Side-chain changes in a nanobody against a CobQ/CobB/MinD/ParA domain protein

The site posed a problem of mixed chemistry: a largely helical surface where tyrosine, leucine and isoleucine lay among arginines and lysines. A binder had to cover the nonpolar groups while accommodating the positive charges beside them. The target was a CobQ/CobB/MinD/ParA nucleotide binding domain-containing protein from Arcobacteraceae, and the binder was a 125-residue nanobody.

Target sequence: MSNLTIITFANFRSGGKSSAARLLAERTKSSILNFDTQRDAEHYNAVNTINIQENKTIRRNDKELILSDDLTEQTISSKSGFLICDLGGYFDPRVNELESDFYMLPSFTDYESIRETLRTAKYILKKLPRAKIVFILNFAFLTTSKEREKAAEDFKEQLEINMLDQYKTILMPRSNIFAKLVNDLKKEEDLINENRTLKSSYKGVRTFVDELADTINYKG

Starting nanobody: QVQLVESGGGSVQAGGSLRLSCAASGKISPYWDMGWFRQAPGKEREGVAALERYDGRTYYADSVKGRFTVSLDNAKNTVYLQMNSLKPEDTALYYCAADLWLGDNLDDPEFYDYWGQGTQVTVSA

Modelled complex:
Amino acid sequence: MSNLTIITFANFRSGGKSSAARLLAERTKSSILNFDTQRDAEHYNAVNTINIQENKTIRRNDKELILSDDLTEQTISSKSGFLICDLGGYFDPRVNELESDFYMLPSFTDYESIRETLRTAKYILKKLPRAKIVFILNFAFLTTSKEREKAAEDFKEQLEINMLDQYKTILMPRSNIFAKLVNDLKKEEDLINENRTLKSSYKGVRTFVDELADTINYKG
Amino acid sequence: QVQLVESGGGSVQAGGSLRLSCAASGKISPYWDMGWFRQAPGKEREGVAALERYDGRTYYADSVKGRFTVSLDNAKNTVYLQMNSLKPEDTALYYCAADLWLGDNLDDPEFYDYWGQGTQVTVSA
């Protein structure tokens, strides 16, 4: 049984976490641990999802994740060697209880999203100074390449000012494909064959998922 | 590359008023909140007042509520602390701070990376 790699998707504000987490889980053939009590697990049947109750305490060792409450203790292992944790859309103090191998921090480009992304990073690093932070800048609401270029430059500047510029930023493209791949249970090849317009959008999404997988050292 | 410079400190009789200023220069983030901390001799640094830059929400330590007012001049990147009805226990070195984690975290100065050099306030009985 290989050592467990845990990837946590976190932001105190929603930044498109669920789409990125599910695509990475599909790529790595991994389960998602869902900490967001408002999410309908049936909406994500394409990926094995385990819903985690609010009262659970979380620990890990090299092989397993350990969940406990007042009465019980259970372990979760992974055949793929990866587990993906999807923390809720607002503050979850459990972000620092689990020592993940990677912390993916998705952000939209509006003021409040960026502010909360930077705050989430600093919160994690306060308790876990050696955490491997990865920012994901989500262009979902930017329609022009000039807007996207400016947003990326502005975000890089904010990382520098806040002494976070040693951490990687992955750019997440604007695409309707995120919804179609996740919600419709369709394979990548099927979507390309059905729609020539999606072919171009799909290349951008595939590049994004390839970069996520590379960042966590996944060998497919 | 960020500088915070306090001014306006001095000596005053109990019941008096002072206005502190903190001018921020260099690479300033619009995402930072700004605020005031103080340290009396032999005491730990404590939060006094803070202002969230985006929506103007203000926060005060219980010991200064109703007497102190924090405000911001965005055009000058300057935060102010108006201190009224001063008491001898307000005597301290007052520091300006800027960071992502001001607001309701006045109790945690360790989360703040950007500090001024301080300005002395002395209140005689």

All structures and binding effects were computed, not measured, and may be mistaken. Numbering ran sequentially along each chain, without an antibody scheme, and every change was in the binder. Each mutant was made from the reference, the best design so far, and its changes were kept only if it did better.

1. In the D107N mutant, predicted recognition of the target was about equal to that of the reference. Neither aspartate nor asparagine at this CDR3 position made a lasting contact, which suggested that the charge mattered little. Elsewhere, binder L100 gained packing against target N162 and lost its backbone hydrogen bond to target R119. The starting design remained the reference.

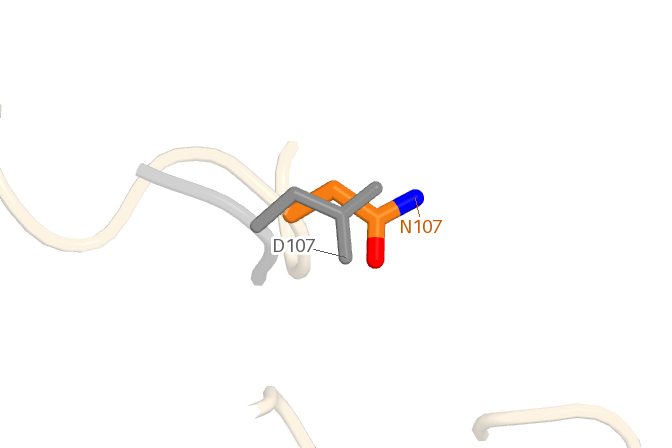
D107N, with no target residue near enough to draw; close-ups show the old side chain in gray, the new one in orange and target residues in blue. These views use one predicted model apiece and draw its polar contacts as dashes; the text follows the consensus of the predictions, so the two can differ.

2. In the Y31N+L100F+E110D+F111W mutant, the modelled interaction was greatly weakened. In the reference, Y31 in CDR1 lay against target Y111, I114, R115, L118 and Q158, and L100 in CDR3 against target L118, R119 and K122. The mutant could not be placed reliably, so its contacts were unknown. Disturbing both broad contacts was a plausible cause.

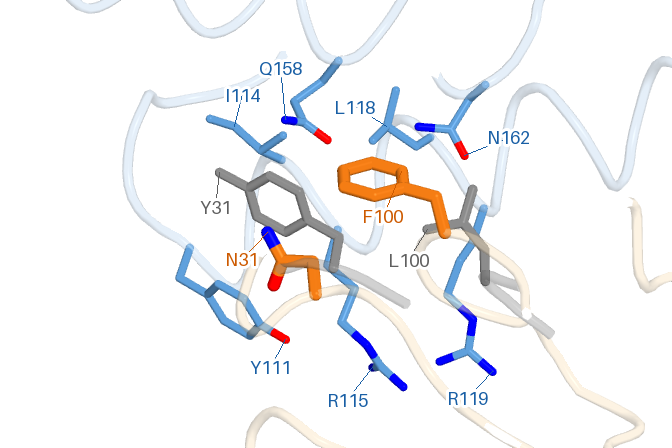
L100F and Y31N overlaid on the reference pose, with target Y111, R115, L118 and R119.

3. With the reference as the baseline, E52F+R57S+E110D+F111W sharply lowered predicted affinity and left the pose uncertain. Binder E52 and R57 in CDR2 had held no steady contacts, while in CDR3, E110 had grazed target K126 and F111 had rested against it. The two CDR3 changes, shared with mutant 2, were suspects, but neither was isolated.

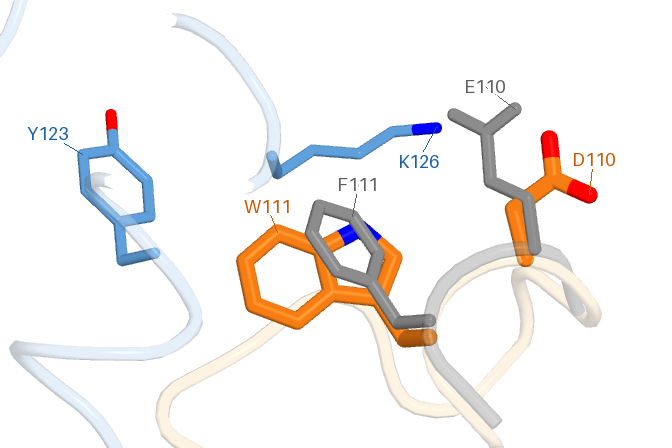
F111W and E110D overlaid on the reference pose, with target Y123 and K126.

4. With P30I+Y54W+D99Y+L100K in place, the binder was predicted to underperform the reference by a wide margin. D99Y removed the carboxylate that had paired with target K122, and L100K introduced a positive charge where leucine had touched target R119 and K122. Repulsion was a reasonable guess, though no dependable structure supported it.

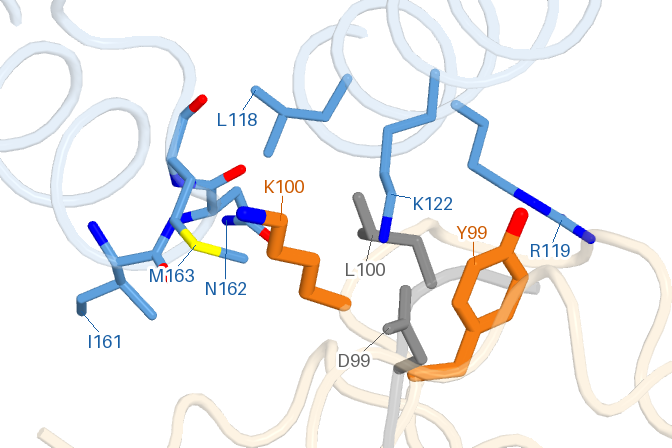
L100K and D99Y overlaid on the reference pose, with target L118, R119 and K122.

5. The computed outcome of Y54P was a loss of binding. The CDR2 tyrosine had packed against target Y111, and the mutant had no well-defined pose. Proline both removes the aromatic ring and constrains the backbone, so either effect could have been responsible.

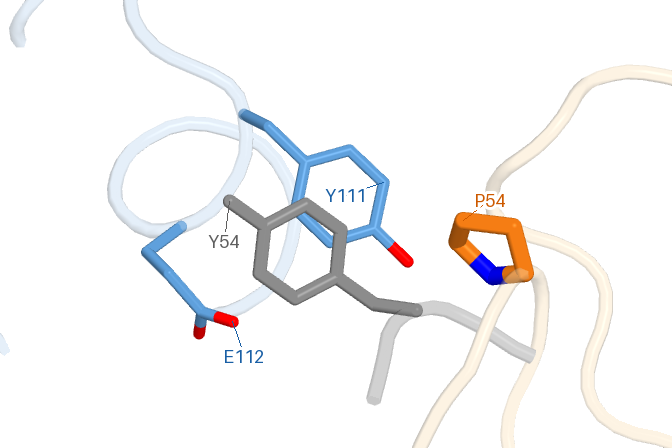
Y54P overlaid on the reference pose, with target Y111 and E112.

6. In the S29G+P30V+Y31K+Y54L mutant, predicted recognition was poorer than in the reference. Binder S29 had hydrogen-bonded to target Q158, and the other three residues had all met target Y111. The new contacts were unresolved, but a lysine at binder position 31 seemed ill suited to the neighborhood of target R115.

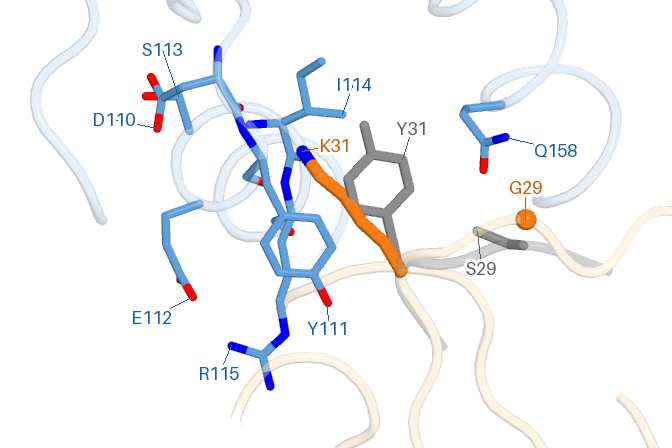
Y31K and S29G overlaid on the reference pose, with target Y111, R115 and Q158.

7. In the K27E+E52D+D99T+E110S mutant, the modelled interaction was weakened. Two salt bridges lost their binder partners: K27 in CDR1 had paired with target E160, and D99 with target K122. Glutamate at position 27 might also have repelled target E160, although the placement was too uncertain to tell.

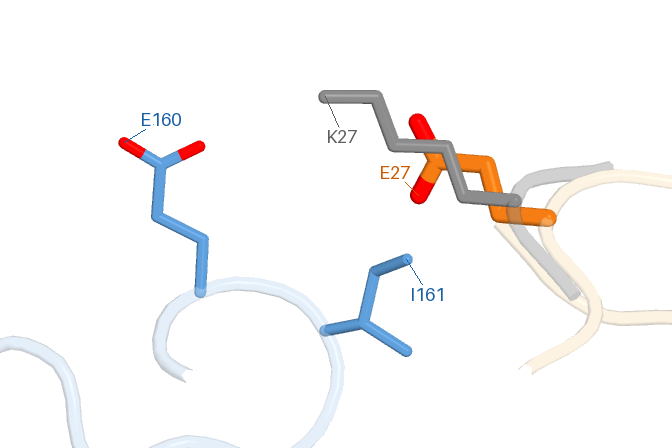
K27E with target E160 and I161.

8. Against the reference, Y31M+Y54W+D99V+F111Q lowered predicted affinity. It replaced the rings that had covered target I114, L118 and K126, enlarged another beside target Y111, and removed an acid facing target K122. No trustworthy complex emerged, and the loss could not be assigned to one change.

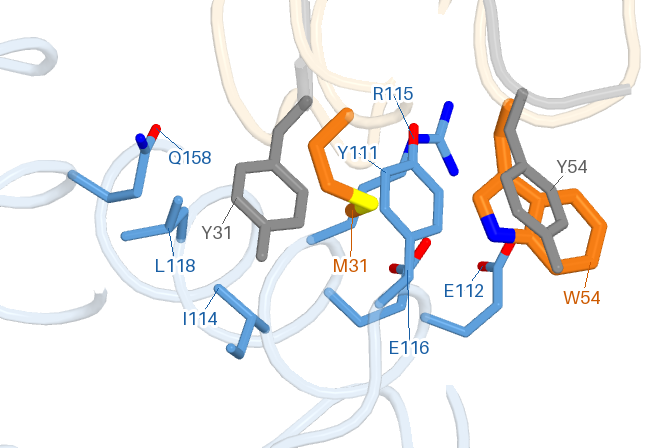
Y31M and Y54W overlaid on the reference pose, with target Y111, I114, R115 and L118.

9. With F111Q in place, the binder fell far short of the reference in predicted binding and had no settled pose. The phenyl ring had lain against target K126, probably along the lysine's hydrocarbon stem, where a polar amide would serve poorly. Mutant 8 had included this change and lost less, so the effects did not appear simply additive.

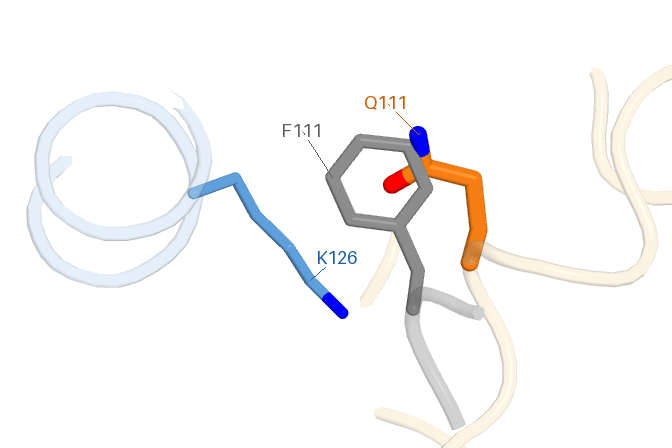
F111Q with target K126.

10. The predicted outcome of Y31W was a large loss of binding. Tyrosine had fitted among target Y111, I114, R115, L118 and Q158, whereas the tryptophan mutant could not be positioned with confidence. Aromatic character alone was apparently insufficient, and tyrosine's size or hydroxyl may have mattered.

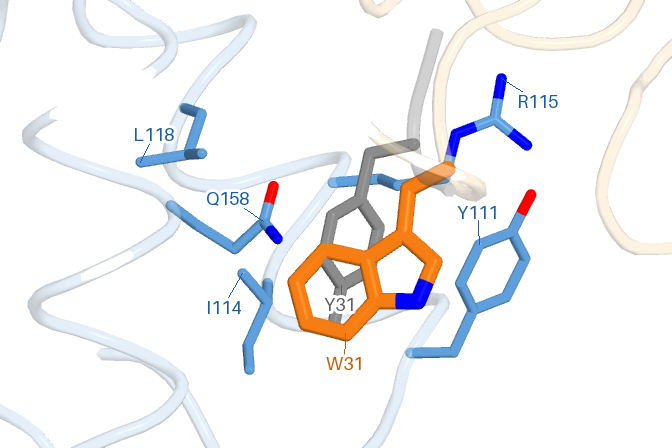
Y31W with target Y111, I114, R115, L118 and Q158.

11. In the S29T+D99Y+L100P+E110N mutant, computed recognition was far poorer than in the reference. CDR3 lost acids near target K122 and K126, along with the leucine whose backbone had bonded to target R119. Proline might have distorted that stretch, but the new geometry remained undetermined.

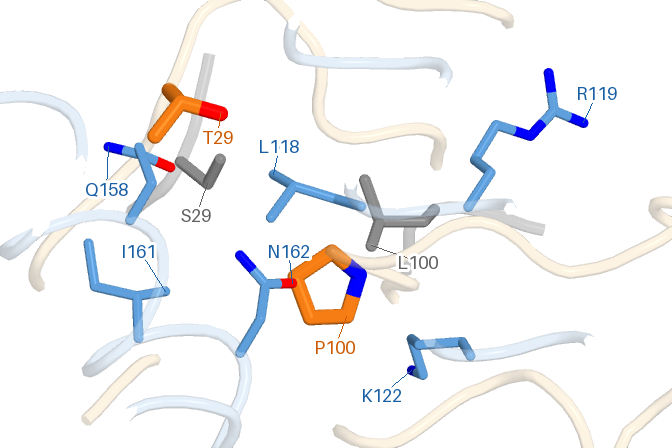
L100P and S29T overlaid on the reference pose, with target L118, R119, K122 and Q158.

12. In the S29P+Y31G+D33N+L100A mutant, the predicted interaction was much weakened, with no reliable arrangement of the chains. Glycine and alanine stripped away side chains that had covered target L118. The other changes removed the serine bonded to target Q158 and the charge paired with target R115. Lost packing probably contributed.

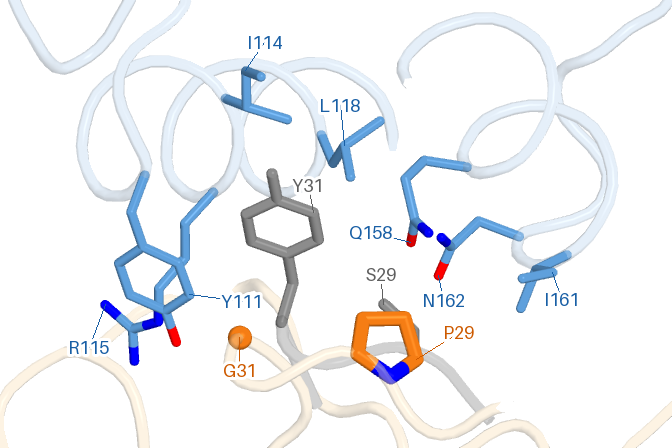
Y31G and S29P overlaid on the reference pose, with target Y111, I114, L118 and Q158.

13. Relative to the reference, P30R+E52R+R57S+E110D greatly lowered expected affinity. Of these binder residues, only P30 had made a firm contact, a backbone hydrogen bond to target Y111. The old contacts thus explained little, and the new ones were unknown. The introduced arginines may have been unwelcome near target R115 and R119.

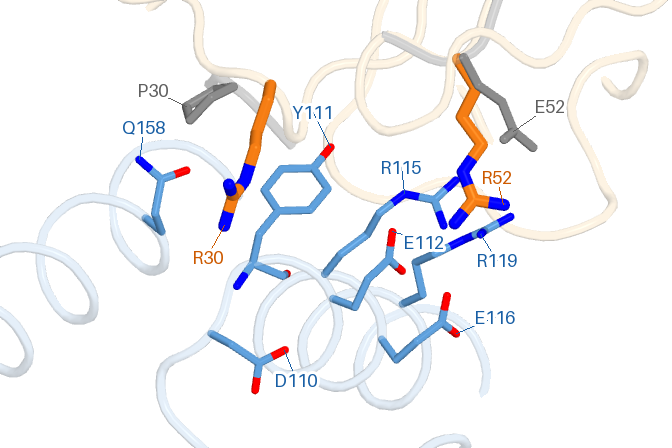
P30R and E52R overlaid on the reference pose, with target Y111, R115 and R119.

14. With Y31L+W32Y+D99V+W101Y in place, the binder underperformed the reference in the predictions. Binder W32 had packed against target I161 and hydrogen-bonded to N162, while binder W101 had spanned target R119, K122 and Y123. Smaller side chains may have covered these surfaces less well, but no clear pose was available to check.

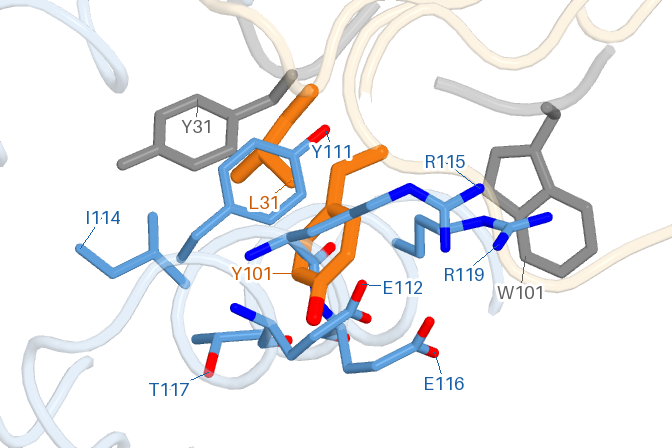
W101Y and Y31L overlaid on the reference pose, with target Y111, I114, R115 and R119.

15. The modelled outcome of Y31N+W32F+Y54S+F111W was a large loss of binding. All four changes altered aromatic residues at the interface, and two removed the rings that had lain against target Y111. The complex was poorly defined, and the individual effects could not be separated.

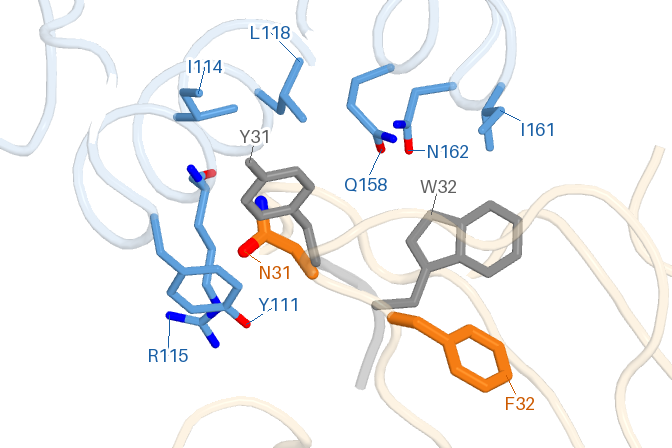
Y31N and W32F overlaid on the reference pose, with target Y111, L118, I161 and N162.

16. In the P30I mutant, predicted recognition was improved over the reference. Isoleucine kept the backbone hydrogen bond to target Y111 and added packing against that residue. The extra nonpolar contact, or a CDR1 backbone freed from proline, could explain the gain. It also suggested that mutant 4 had suffered from its accompanying changes. P30I was kept, and this mutant became the reference.

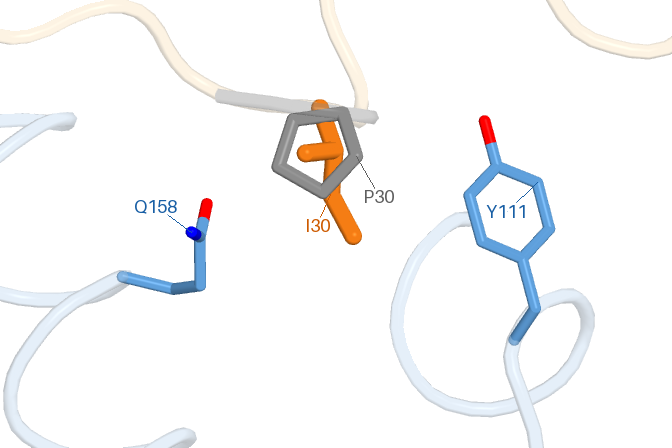
P30I with target Y111 and Q158.

17. With the new reference as the baseline, D33Q+R53L+D99S+Y112V raised predicted affinity. Binder position 33 gave up its salt bridge to target R115 for a glancing contact with R119, and S99 held target K122 by a hydrogen bond instead of a salt bridge. Binder V112 newly brushed target K122, while position 53 still made no steady contact. Elsewhere, binder E52 gained a salt bridge to target R119, binder R57 came near the like-charged target R115, and binder I30 lost its backbone hydrogen bond. This mixed exchange did not clearly explain the gain, and no single change could be credited. All four were kept.

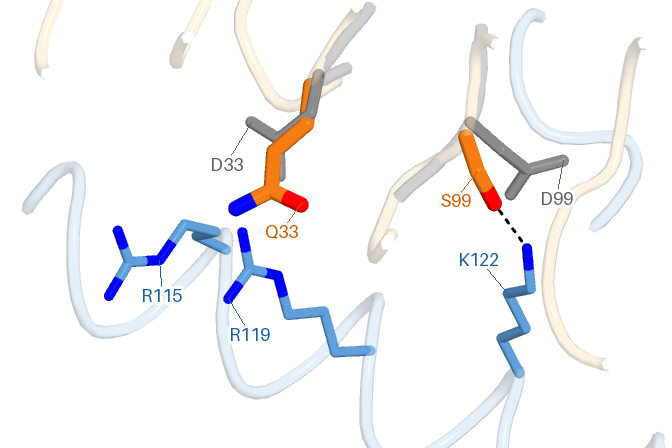
D99S and D33Q with target R115, R119 and K122.

The best design overall was mutant 17, carrying P30I+D33Q+R53L+D99S+Y112V. It was predicted to bind far better than the start, with moderate confidence in its modelled interface.

Final nanobody: QVQLVESGGGSVQAGGSLRLSCAASGKISIYWQMGWFRQAPGKEREGVAALELYDGRTYYADSVKGRFTVSLDNAKNTVYLQMNSLKPEDTALYYCAASLWLGDNLDDPEFVDYWGQGTQVTVSA

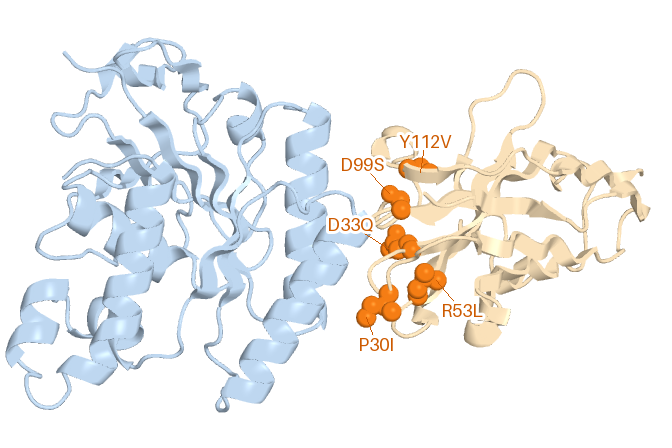
The whole final complex, with the target in pale blue, the binder in pale orange and side chains that differ from the start as orange spheres.

For this target, the predictions favored an interface carried by aromatic and aliphatic side chains. In CDR1 and CDR2, that meant tyrosine at 31 over target Y111, I114, R115 and L118, tryptophan at 32 against target I161 and N162, and tyrosine at 54 beside target Y111. Isoleucine was preferred to proline at 30, although it was not among the final contacts. In CDR3, leucine at 100, tryptophan at 101 and phenylalanine at 111 covered the target's helical face from L118 to K126. Single changes supported the choices at 30, 31, 54 and 111, while the rest were inferred from contacts and combined changes.

Around this core, the favored design placed polar partners: binder S29 at target Q158, binder E52 at target R119, and binder S99 and D113 at target K122. Acids at 33 and 99 were dispensable, at least in the final combination. The predictions argued against tryptophan at 31, proline at 54 and glutamine at 111 and, less directly, against shrinking the core side chains or pointing new positive charges at the target's arginines and lysines.